Interviewer: The target is a ChrR-like cupin domain-containing protein, with this sequence: MPRVVLARGPVPRQGEVMSNETQSGTENNLKTVIHVEDVEPREVAPGILRRKLPATDYARGWLIDFAAGTEWPEVDQHPTEERYFVISGEVIDGGERHGPGSYVVFAPGSEHRPRTETGARMLGISMMNA

The starting design is an 85-residue minibinder: SPAEENADEIVAILNNSLEAVRNGEDDANDIVYDNLKLAYRRMEAPDAVIARLKEVRAQVTDPDEIMVVDQFIDIAKEKRRVLQQ

Here is the predicted structure of the unmutated complex.
Amino acid sequence: MPRVVLARGPVPRQGEVMSNETQSGTENNLKTVIHVEDVEPREVAPGILRRKLPATDYARGWLIDFAAGTEWPEVDQHPTEERYFVISGEVIDGGERHGPGSYVVFAPGSEHRPRTETGARMLGISMMNA
Amino acid sequence: SPAEENADEIVAILNNSLEAVRNGEDDANDIVYDNLKLAYRRMEAPDAVIARLKEVRAQVTDPDEIMVVDQFIDIAKEKRRVLQQ
Repeated sequence: MPRVVLARGPVPRQGEVMSNETQSGTENNLKTVIHVEDVEPREVAPGILRRKLPATDYARGWLIDFAAGTEWPEVDQHPTEERYFVISGEVIDGGERHGPGSYVVFAPGSEHRPRTETGARMLGISMMNA
Repeated sequence: SPAEENADEIVAILNNSLEAVRNGEDDANDIVYDNLKLAYRRMEAPDAVIARLKEVRAQVTDPDEIMVVDQFIDIAKEKRRVLQQ
């Protein structure tokens, strides 16, 4: 039997004692839902906030907020495939401007240093293996 | 030698990752991810690194640890490919 080190799936914070959270059996959660407003951001550089979203063995997710006039603090090298989706504002990357709705895919071995003049919010996804 | 010193550094980063996995740390997956990027950035002698990682790979039996070592080998091969361009 695989280890049952994790007692529960994602922990809902609101109303946990009000609802019956009885879980019959020991099955893993097949769905995880969070709201980004419930995730504590960390400042990873001046004016750039990162929220870690739930990850699996296959992929990690982040929400990244860039204040206007910011740039990623160094060239970001991608050992594995990475992607981002621009939610708001504009990301300048590789000399191109990516507005809301832009879906960008980076192959393993790629690199970039994104910046913004207007500010931006993006959803980032990193694959765990190439 | 500089190559062996680089390999020592990368193996130390790997060992930090393996320790997080062995201890069942809540943030082990984040630690592994950050360490893969750190190792990739600092790797300068990928051939020497790959040789050392394969030695570690031969001694690891836990499936979760094997996955981490294989990830380090994969990024070392990618770094080698990039540096040969």

What does the site look like?

Designer: The target's strands supply charged side chains, including Lys52, Arg60, Asp76 and Glu82, along with Trp62, Gln77, Gly109 and Ser126. Its loops add Asp57, Pro79, Pro108 and the stretch from Met128 to Ala130. Every structure and binding effect we discuss is computed, not measured.

Interviewer: What does Q71D do in the binder's helix 4?

Designer: Predicted affinity decreases relative to the parent, meaning the best design so far, which here is the start. The swap shortens the side chain and adds a negative charge. Neither design can be placed reliably on the target, so contacts cannot explain the drop.

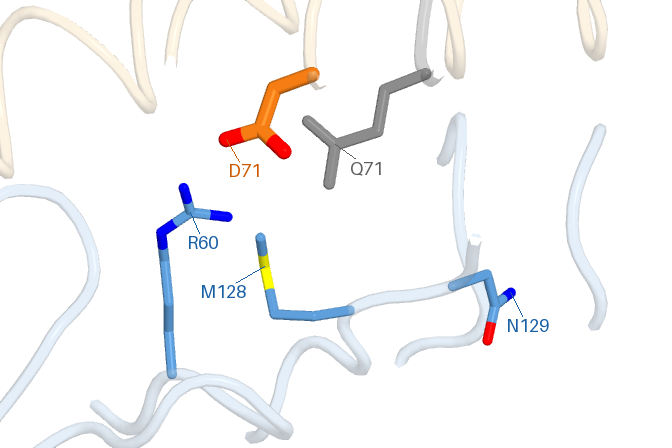
Q71D is shown with the old side chain in gray, the new one in orange, and target residues Arg60, Met128 and Asn129 in blue. Each close-up shows one of several predicted models, with close polar atoms joined by dashes; only those that persist from model to model count as bonds in the text.

Interviewer: And Y40W, in helix 2?

Designer: That design ranks lower. Tryptophan keeps the position aromatic, but it is bulkier and lacks tyrosine's hydroxyl. Where either ring meets the target is uncertain.

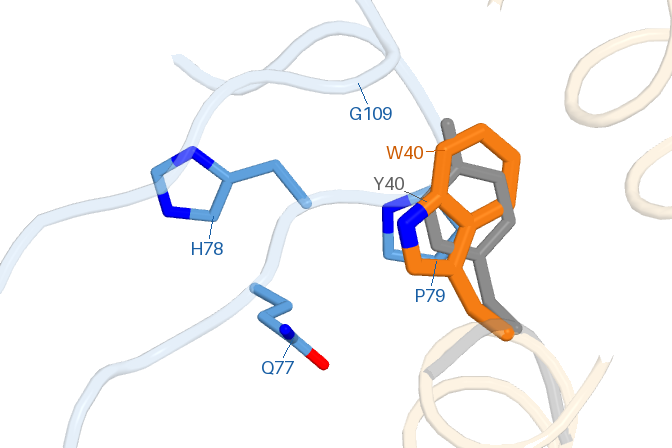
Y40W near target Gln77, His78, Pro79 and Gly109, with the old binder laid onto the new pose.

Interviewer: What about removing that side chain with Y40G?

Designer: It is also predicted to be deleterious. Glycine gives up the ring and tends to loosen a helix. Either could matter, but there is no dependable pose to tell us.

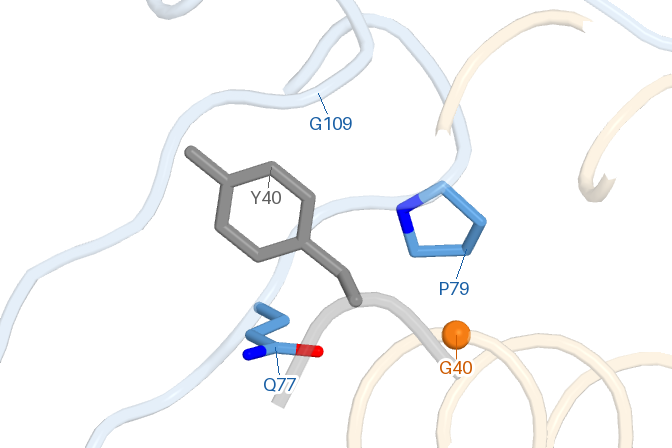
Y40G with target Gln77, Pro79 and Gly109.

Interviewer: How does D30T fare, earlier in the same helix?

Designer: It ranks below the parent. Threonine removes a negative charge and branches close to the backbone. The docking remains unresolved, so I cannot point to a lost partner.

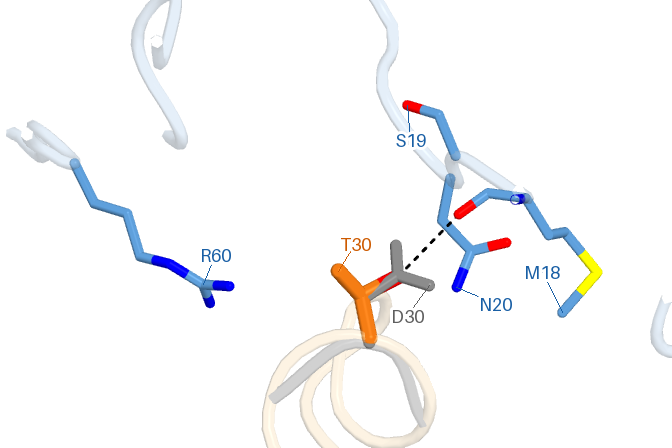
D30T near target Met18, Ser19, Asn20 and Arg60, with the old binder overlaid on the new pose.

Interviewer: And K37I, also in helix 2?

Designer: Predicted affinity decreases. A flexible, positively charged side chain becomes a hydrocarbon that can form neither salt bridges nor hydrogen bonds. With both poses uncertain, that is only a possible cause.

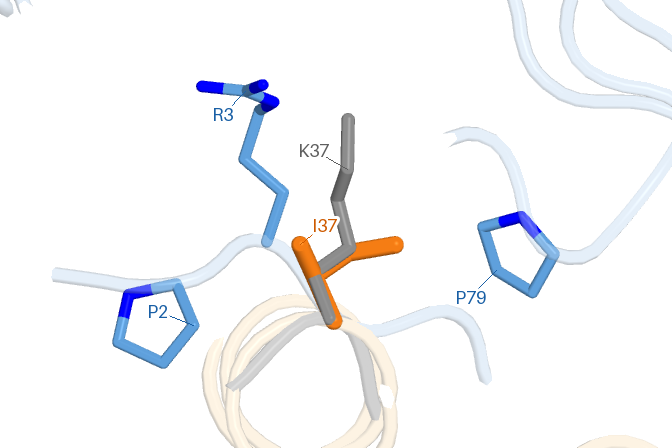
K37I with target Pro2, Arg3 and Pro79, the old binder superimposed on the new pose.

Interviewer: What about the opposite exchange in helix 4, I75K?

Designer: This design ranks lower. Putting a charge in place of a hydrophobic side chain might disturb packing, within the binder or against the target, but neither design yields trustworthy contacts.

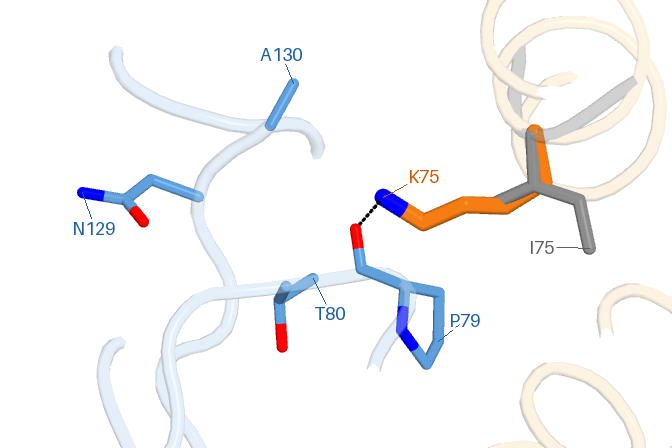
I75K near target Pro79, Thr80, Asn129 and Ala130, with the old binder laid onto the new pose.

Interviewer: What happens with R41S in helix 2?

Designer: It is predicted to be neutral, and the start remains the parent. This design does have a readable pose, in which the binder's Ser41 just grazes target Gln77. Arginine's length and charge seem dispensable here.

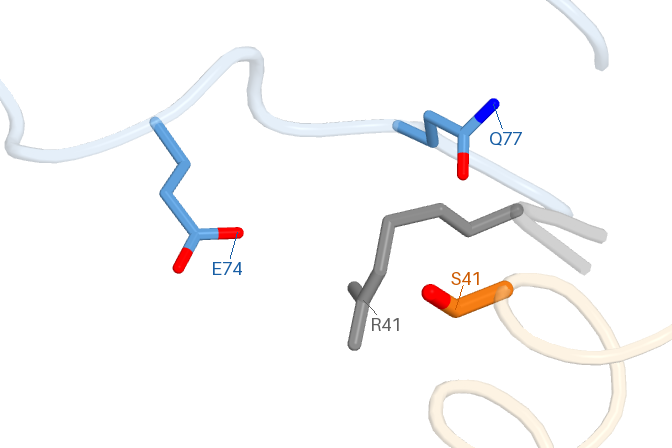
R41S beside target Glu74 and Gln77.

Interviewer: Back at binder position 40, how does Y40I do?

Designer: Predicted affinity decreases, and the placement is unclear. Tyrosine outranks a larger ring, a branched hydrocarbon and no side chain at all, which suggests that its particular shape or its hydroxyl matters.

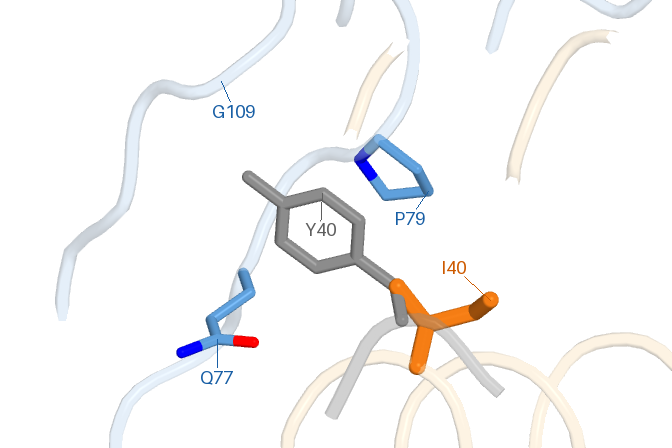
Y40I with target Gln77, Pro79 and Gly109.

Interviewer: And R81Q, in helix 4?

Designer: It ranks lower than the parent. Glutamine can still form hydrogen bonds, but it has less reach and no charge. Without a settled pose, the reason stays open.

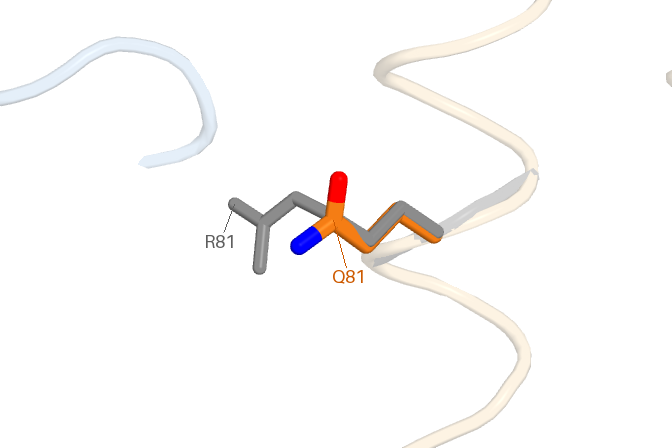
R81Q with the old binder overlaid on the new pose and no target residue near enough to draw.

Interviewer: What does K37T do in helix 2?

Designer: The swap is predicted to be deleterious, again with no reliable docking. Threonine and isoleucine are both shorter than lysine, branched and uncharged, so this position may need lysine's reach, its charge or its better fit to a helix.

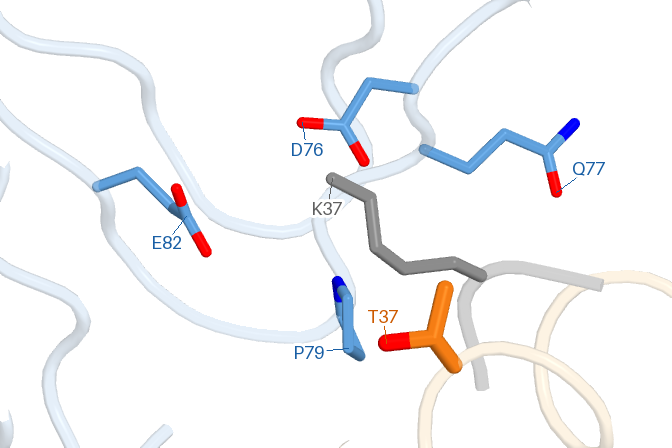
K37T with target Asp76, Gln77, Pro79 and Glu82.

Interviewer: How about D74G, in helix 4?

Designer: Predicted affinity increases sharply, and this design becomes the parent. The previously uncertain pose is now well defined, although the binder's Gly74 only brushes target Ala130. Glycine adds so little contact that I infer the gain comes from removing aspartate, whose bulk or charge may keep the helix away from that target loop.

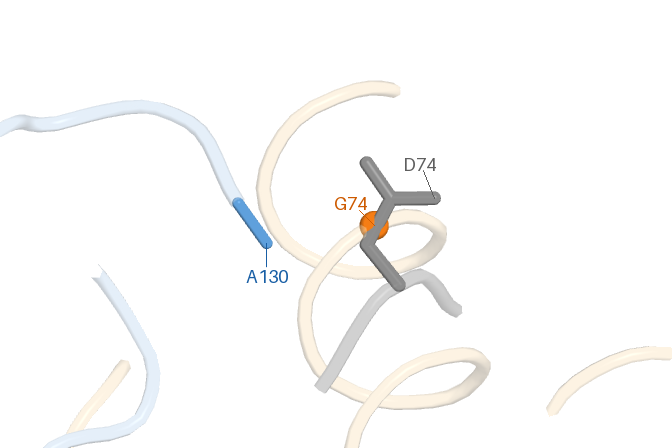
D74G beside target Ala130.

Interviewer: With Gly74 in the binder, what does Q71H do one helical turn away?

Designer: It ranks far lower. The binder's Gln71 rests against target Met128. Histidine contacts both Met128 and Asn129, hydrogen bonding to Asn129 and to the backbone of Met128. However, the binder shifts, and its Arg81 loses a hydrogen bond to the backbone of target Pro108. The ring appears to gain local contacts at the expense of the overall fit.

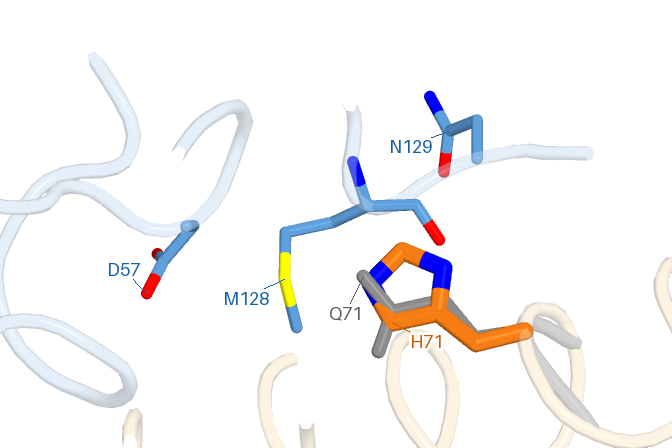
Q71H near target Asp57, Met128 and Asn129, with the old binder superimposed on the new pose.

Interviewer: And E78L, further along helix 4?

Designer: Predicted affinity decreases steeply. The binder's Glu78 lies against target Pro108 and Gly109 and hydrogen bonds to the Gly109 backbone. Leucine keeps that packing and also reaches target Pro79, but gives up the hydrogen bond. The pose moves, and binder Lys37 and Arg81 lose their hydrogen bonds to the backbones of target Gln77 and Pro108, respectively. Accommodating leucine's forked end may displace both helices.

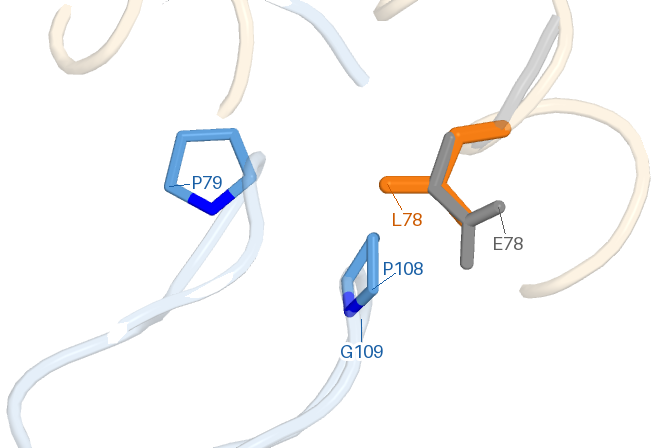
E78L with target Pro79, Pro108 and Gly109, the old binder laid onto the new pose.

Interviewer: What comes of reversing a charge in helix 4 with D64K?

Designer: The design ranks higher and becomes the parent, carrying D74G with it. The binder's Asp64 only skims target Ser24, while Lys64 makes slight contact with target Asp57. A positive charge plausibly suits that acidic neighbor better. Elsewhere, binder Gln71 gains a hydrogen bond to the Asp57 backbone, and binder Asp30 loses its salt bridge to target Lys52.

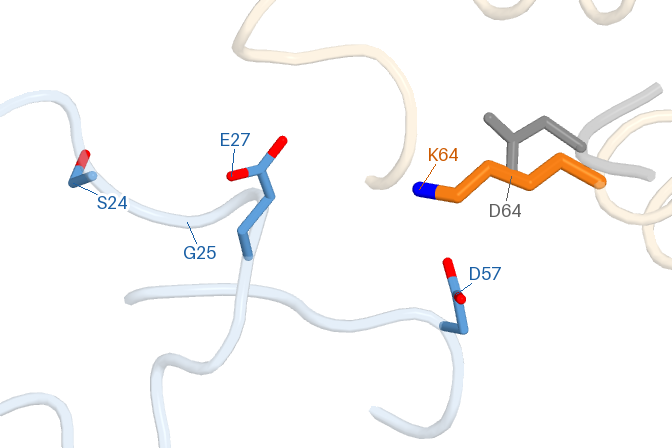
D64K with target Ser24, Gly25, Glu27 and Asp57.

Interviewer: How does E78W do on this parent?

Designer: It is predicted to be strongly deleterious. The parent's Glu78 sits against target Pro108 and Gly109, whereas with tryptophan the binder no longer has a dependable placement. The large ring system probably lacks room.

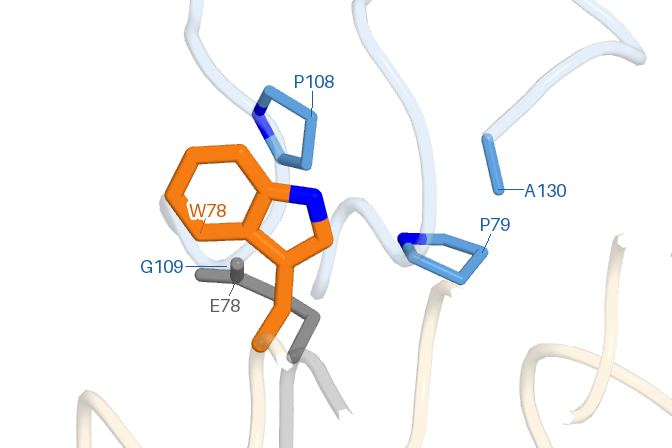
E78W with target Pro79, Pro108, Gly109 and Ala130.

Interviewer: What about M67R, also in helix 4?

Designer: Predicted affinity is essentially unchanged, so the binder keeps Met67. Both side chains lean on target Asp57, and arginine adds a salt bridge to it. Binder Gln71 also gains a hydrogen bond to target Asn129. The cost of taking those polar groups out of water may cancel the benefit of pairing them.

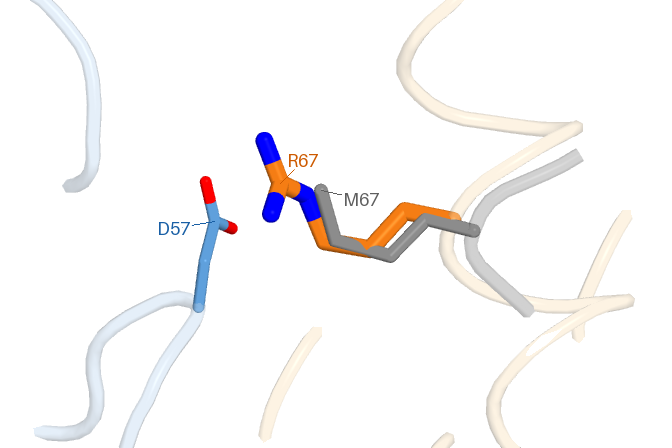
M67R beside target Asp57.

Interviewer: And E78V?

Designer: It is predicted to be beneficial, and this design becomes the parent. Glutamate touches target Pro108 and Gly109, while valine touches only Pro108. On helix 2, binder Asn29 gains hydrogen bonding to target Arg60 and packing against Met128, although binder Gln71 loses its bond to the target's Asp57 backbone. Leucine, on the previous parent, and tryptophan are hydrophobic too, so valine's compactness is the likelier advantage.

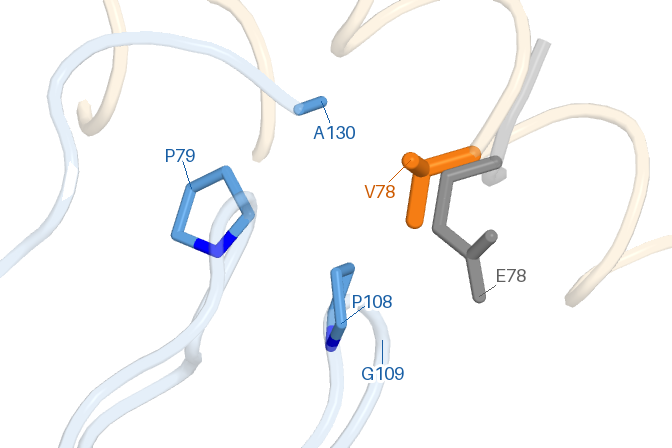
E78V with target Pro79, Pro108, Gly109 and Ala130.

Interviewer: What does R41M do in helix 2?

Designer: It ranks about level with the parent and is not kept. Arginine and methionine both make only glancing contact with target Gln77, and binder Asn29 loses its packing against target Met128 at no clear cost. As with serine, this position seems to contribute little.

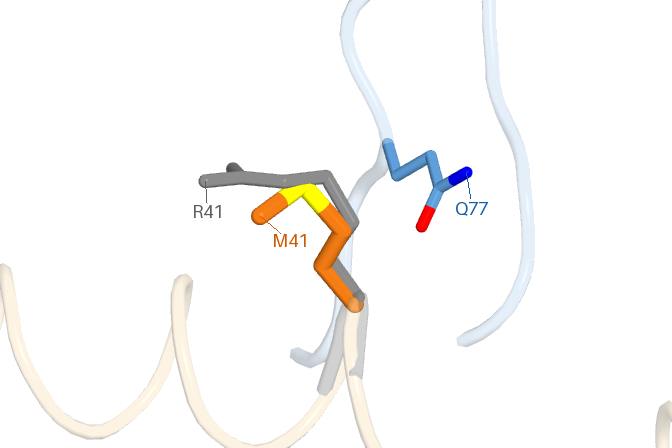
R41M beside target Gln77.

Interviewer: Which design ranks highest overall?

Designer: The one combining D74G, D64K and E78V, which ranks far above the start and has a confidently predicted interface. Its sequence is: SPAEENADEIVAILNNSLEAVRNGEDDANDIVYDNLKLAYRRMEAPDAVIARLKEVRAQVTDPKEIMVVDQFIGIAKVKRRVLQQ

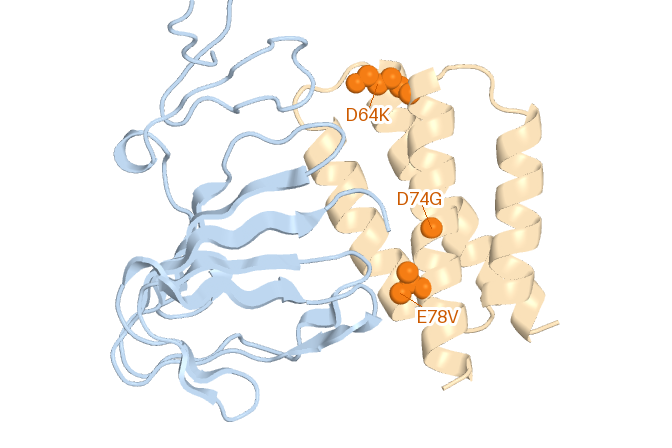
The whole complex, with the target in pale blue, the binder in pale orange and the side chains that differ from the start as orange spheres.

Interviewer: So what does this target want from a binder?

Designer: The predictions favor an interface shared between helices 2 and 4. On helix 2, the amide-bearing Asn29 hydrogen bonds to target Arg60 and the Thr56 backbone, and in this design the acidic Asp30 forms salt bridges with target Lys52 and Arg60. Binder Val32 and Tyr33 cover target Met128. That tyrosine also lies against target Arg60 and Trp62 and hydrogen bonds to Glu82 and Ser126, though no swap tests it. The binder's long, positive Lys37 pairs with target Asp76 and reaches the Gln77 backbone, while its Tyr40 ring rests on target Gln77 and Pro79.

On helix 4, they favor Lys64, which here forms a salt bridge with target Asp57, and Gln71 against target Met128 and Asn129. Glycine is preferred to aspartate at binder position 74. The compact, hydrophobic Ile75, Val78 and Val82 meet target Pro79, Pro108 and Gly109, respectively, and binder Arg81 hydrogen bonds to the Pro108 backbone.

Binder positions 41 and 67 tolerate the swaps tried. The predictions disfavor leucine or tryptophan at 78, aspartate or histidine at 71, and, on the less certain starting design, each replacement tried at 30, 37, 40, 75 and 81. Overall, they favor side chains that let both helices settle against the target over those that add a local contact but shift the pose.